# Recognizing the loops of a PEP-CTERM protein

A loop phenylalanine stands out at this site on the PEP-CTERM sorting domain-containing protein from *Roseateles puraquae*. Several side chains of a 64-residue minibinder gather around its ring, while others meet nearby aspartates and a short helix.

Target sequence: MKHALTLLAALLSLNAGAADLTFSGQAVNHNDKIVIDFQVAAGSSISLWTDSWQSGLNFDPQLYLAQGDAIVLEDDDNGSLVNAGAGFFDAGLTFTASTAGSYRLVLNASSNTRLGSTLSAGFTYDGDTPIPLATWNQPSYDVNANDQKGGFWRLHLSGVETAAVVPEPAGWALMLPGLLALGLRARRRG

Starting binder: MEKGQKGEMPSKDRPNGEKVKMEVVELDEEKNTVTLKFKNDKGKEKEKEFVLNEDVKKQLKFDE

Every structure here is computed, and every verdict on binding comes from a predicted interface rather than a measurement. Each trial mutates the baseline, the best binder design up to that point.

## 1. P10L and L60Y

The binder's P10, in strand 1, rests against target F88 and F89, while its loop residue L60 only grazes F88. With leucine and tyrosine in their places, predicted affinity is far lower, and no reliable pose emerges. The larger side chains may crowd the aromatic pair, but their effects cannot be separated.

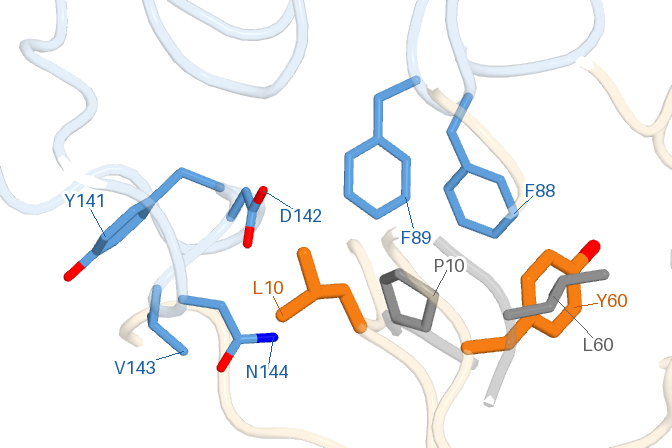
P10L and L60Y near target F88, F89 and Y141, with old side chains gray, new ones orange and target residues blue. Throughout, dashed lines are the polar contacts of just the one model drawn; the text follows the consensus of the predictions, so the two can differ.

## 2. K12E

K12 reaches from a binder loop to form salt bridges with target D60 and D76, also touching D77 and F89. The glutamate variant is predicted to bind much worse and has no dependable placement. Charge reversal probably turns attraction to the aspartates into repulsion.

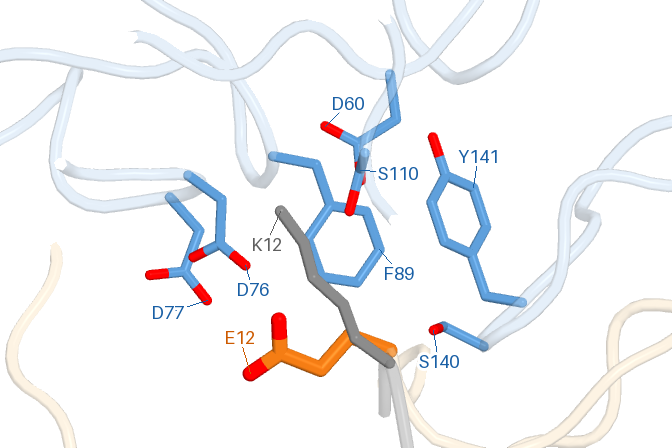
K12E with target D60, D76, D77 and F89.

## 3. K58I

In the binder's helix 1, K58 donates a hydrogen bond to target S55. Isoleucine lowers predicted affinity sharply, leaving the pose uncertain. The contacts do not establish why: besides removing a donor, the mutation removes a charge and puts a β-branched residue in a helix.

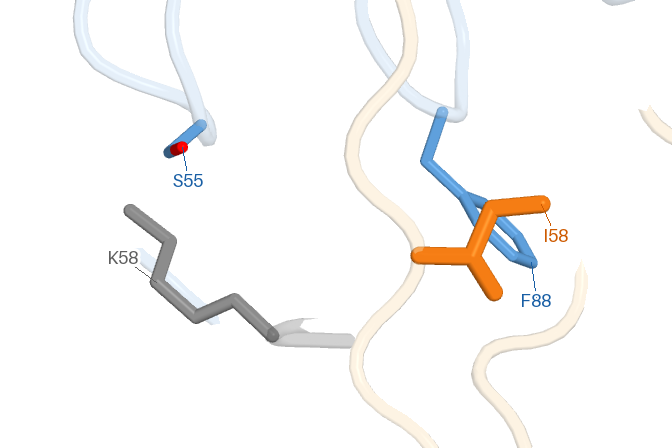
K58I, overlaid on the baseline pose, with target S55 and F88.

## 4. N16M

The binder's loop residue N16 makes only glancing contact with target N137. With methionine here, the design is predicted to bind better and becomes the baseline. M16 brushes target S140, A145 and N146. Its flexible, nonpolar side chain may settle more easily along this loop, though such light contacts offer limited evidence.

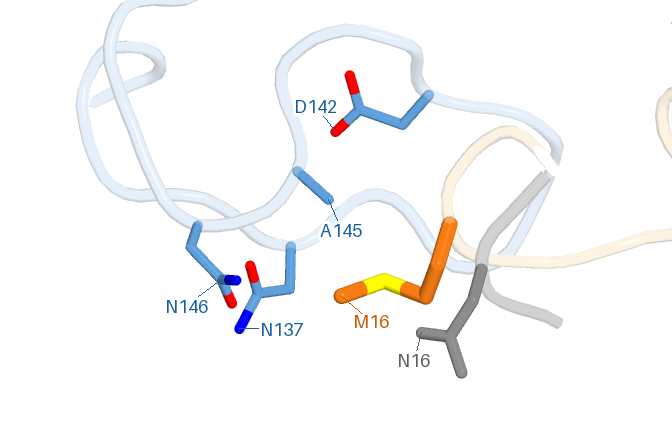
N16M with target N137, D142, A145 and N146.

## 5. L60M

Methionine replaces the binder's L60, at the fringe of target F88. Predicted affinity is far lower, so leucine stays. M60 keeps no consistent contact with the target. Branched leucine may support the local shape better, but its faint contact hardly explains so large a loss.

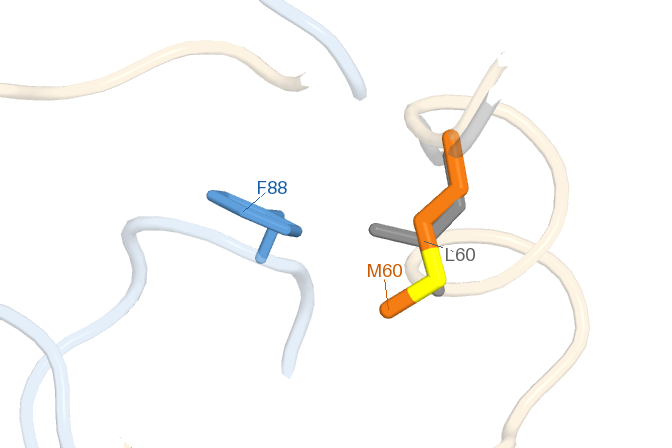
L60M with target F88.

## 6. F50W and V51A

Both mutations lie in binder strand 4. F50 leans on target F88, while V51 touches S80 and L81 of the target helix and hydrogen-bonds to S80 through its own backbone. Together they raise predicted affinity, and both are carried forward.

W50 retains the ring contact and adds a hydrogen bond to the F88 backbone. A51 keeps the S80 interactions but no longer lies against L81. Target D77 switches its salt bridge from binder K48 to K12, which loses a hydrogen bond to the target's D76 backbone. The indole NH, a donor phenylalanine lacks, is a plausible benefit, although neither mutation is tested alone.

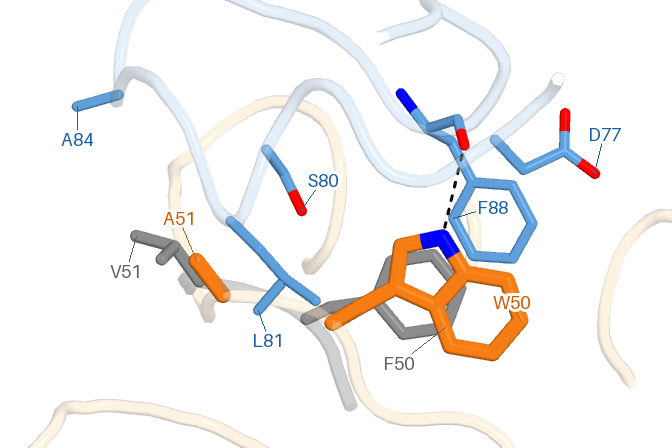
F50W and V51A with target S80, L81 and F88.

## 7. P10F

In this baseline, binder P10 nestles among target F88, F89 and Y141. A phenylalanine in its place is predicted to bind far worse. F10 touches target F89, Y141 and V143 but leaves F88. The D77 salt bridge returns to binder K48, and binder Q59 loses its hydrogen bond to target S55, while K12 gains bonds to the target backbone. Proline's compact ring probably fits where a large aromatic displaces its neighbors.

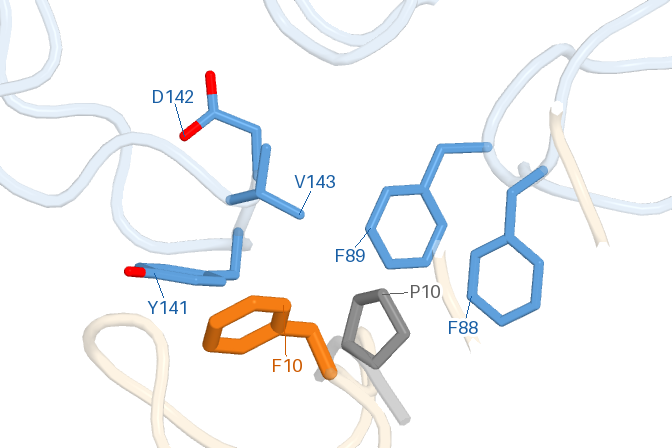
P10F with target F88, F89, Y141 and V143.

## 8. V56L

V56, on binder helix 1, sits against target F88. Leucine leaves predicted affinity essentially unchanged, and the baseline keeps valine. L56 still meets F88, while target D77 pairs with binder K48 instead of K12. There appears to be room for an extra carbon, but no reward for it.

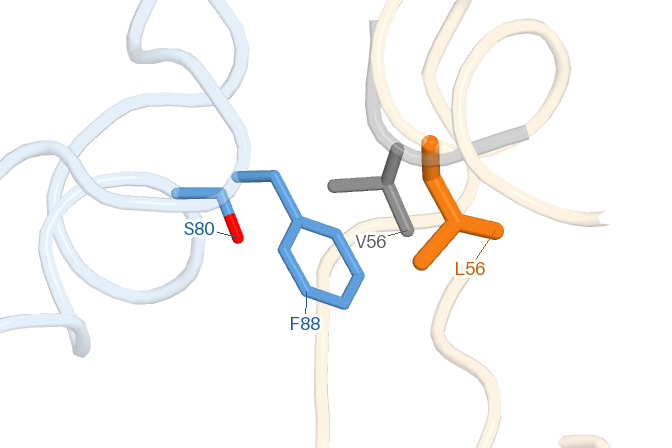
V56L with target S80 and F88.

## 9. P10R

Arginine replaces binder P10 beside the rings of target F88, F89 and Y141. Predicted affinity falls steeply. R10 lies against target F89 and D142, giving up F88 and Y141, and the D77 salt bridge again passes to binder K48. A long, charged side chain seems a poor substitute for a small, rigid ring in this aromatic cluster.

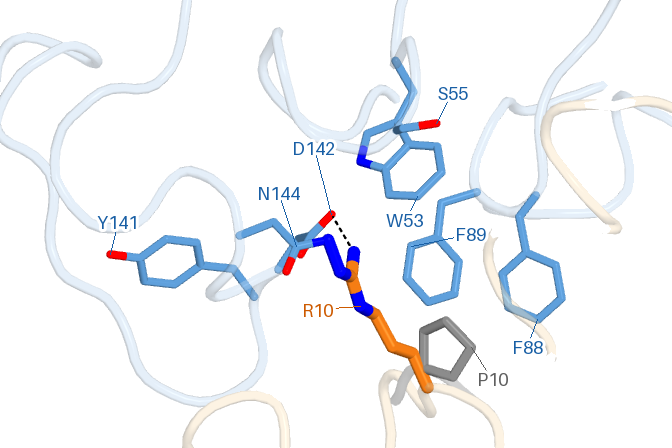
P10R with target F88, F89, Y141 and D142.

## 10. D55Q

D55, in binder helix 1, touches target G87 and hydrogen-bonds to S55 and the F88 backbone. The glutamine variant is predicted to bind about as well and is not adopted. Q55 keeps only the G87 contact. Binder K58 also loses its bond to S55, and K12 its packing against target D76. These hydrogen bonds therefore seem to contribute little, suggesting that the K58I penalty involves more than its lost bond.

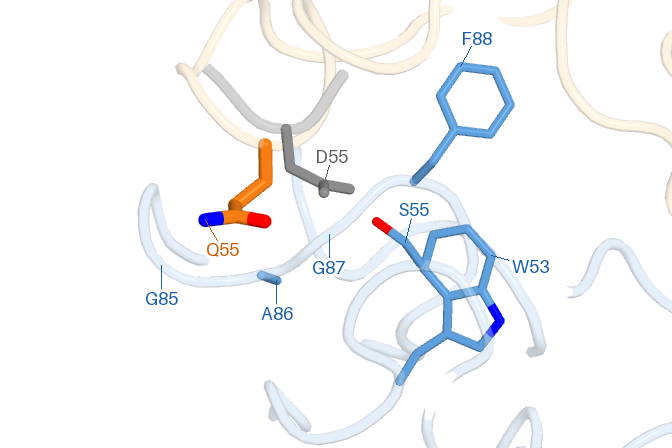
D55Q with target S55, G87 and F88.

## 11. P15K and V56W

The binder's loop residue P15 skims target P139, and its helical V56 contacts target F88. With lysine and tryptophan respectively, the design is predicted to bind much worse. K15 finds no lasting partner, while W56 remains against F88. Binder R14 gains contact with P139, but K12 cedes the target's D77 salt bridge to K48, and K58 releases target S55. A loosened loop, an oversized indole or both could be responsible.

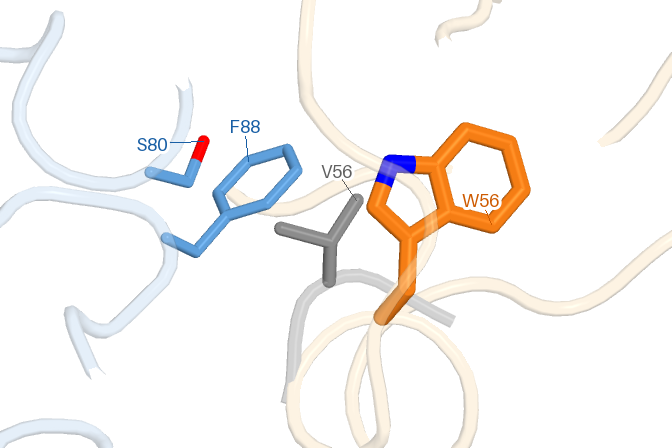
V56W with target S80 and F88.

## 12. S11G

S11, in the binder loop following strand 1, lightly touches target F89, S140 and Y141. Predicted affinity is higher with glycine, which joins the baseline. G11 forms a main-chain hydrogen bond with the Y141 backbone, and binder D13 forms another with that of target P139. Binder A51 also gains contact with target L81. Glycine's small size and conformational freedom probably let the two backbones approach and pair.

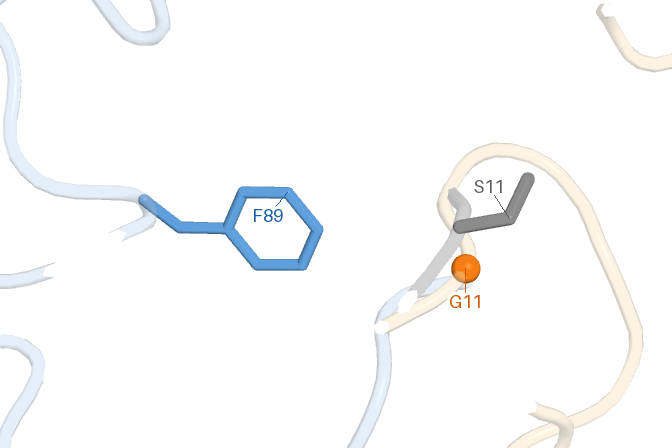
S11G with target F89.

## 13. K48E

From binder strand 4, K48 lies along target D77 and hydrogen-bonds to its backbone and to N78. Glutamate makes predicted affinity far lower, and no trustworthy pose is found. A carboxylate cannot donate those bonds and is likely repelled by D77, much as with K12E.

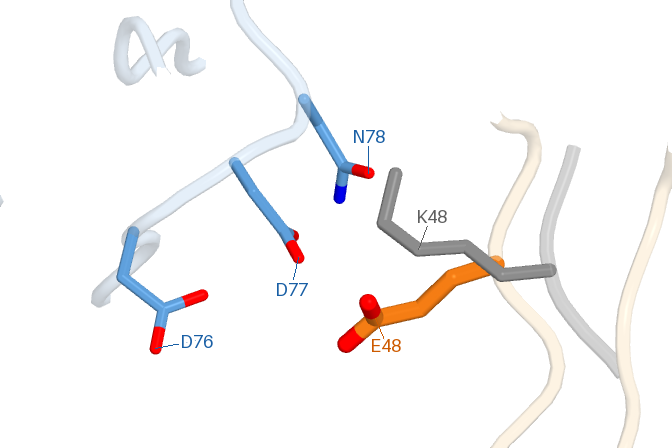
K48E with target D76, D77 and N78.

## 14. E49Y

The next residue in that strand, E49, rests on target L81. The tyrosine variant is predicted to bind far worse, with no well-defined arrangement of the complex. An aromatic ring might seem a natural partner for leucine, and the contacts leave the loss unexplained.

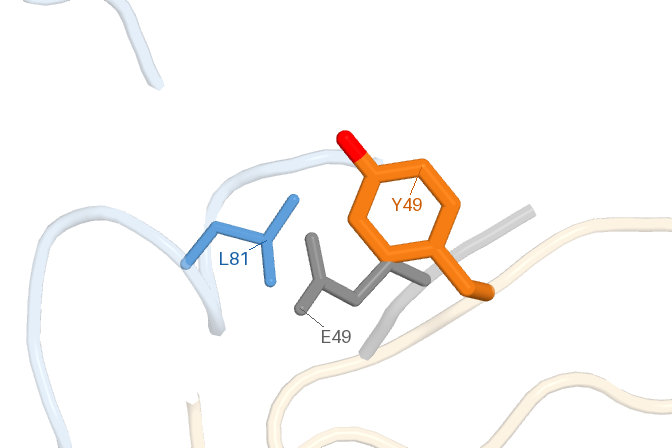
E49Y with target L81.

## 15. P10F

Phenylalanine again replaces binder P10, which now adjoins G11 and still contacts target F88, F89 and Y141. Predicted affinity is much lower. F10 retains only Y141. Binder G11 and K19 lose their interactions with that tyrosine, and A51 leaves target L81, although binder D13 gains a hydrogen bond to target S111. The bulky ring seems to disturb the close backbone approach that glycine allows.

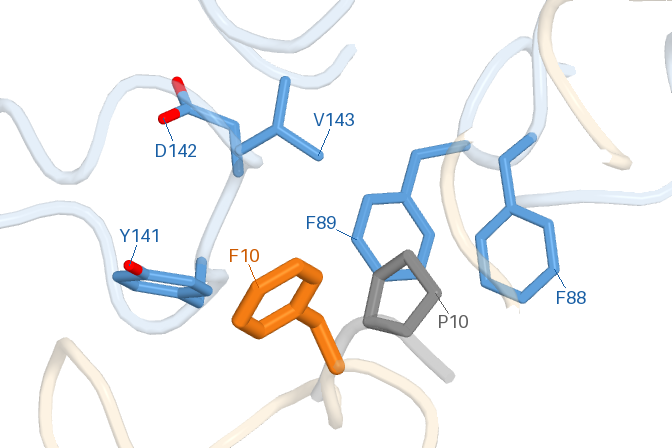
P10F with target F88, F89, Y141 and D142.

## What this target wants

The best design carries S11G, N16M, F50W and V51A. It is predicted to bind far better than the starting binder, and its interface is modelled with confidence.

Final binder: MEKGQKGEMPGKDRPMGEKVKMEVVELDEEKNTVTLKFKNDKGKEKEKEWALNEDVKKQLKFDE

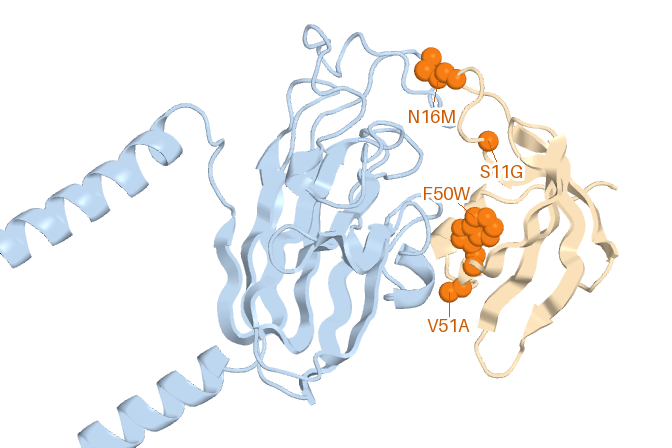
The final complex, with the target pale blue, the binder pale orange and side chains that differ from the start as orange spheres.

The predictions favor a closely fitted shell around target F88, built from binder M9, P10, W50, V56, Q59 and L60. Position 10 prefers compact proline, and position 60 leucine. Position 56 accepts valine or leucine. Tryptophan at 50 is favored together with alanine at 51, whose backbone bonds to target S80.

At the acidic patch of target D60, D76 and D77, the predictions favor lysines at binder positions 12 and 48. Along the target loop from N137 to D147, they favor glycine at 11 for backbone pairing and methionine at 16, which lies snugly against that loop in the final model.

The changes to avoid, by these predictions, are negative charge facing the aspartates and bulky replacements for P10. Binder E49, K58 and L60 are also best retained: the substitutions tried there sharply lower predicted affinity, even though the visible contacts are modest.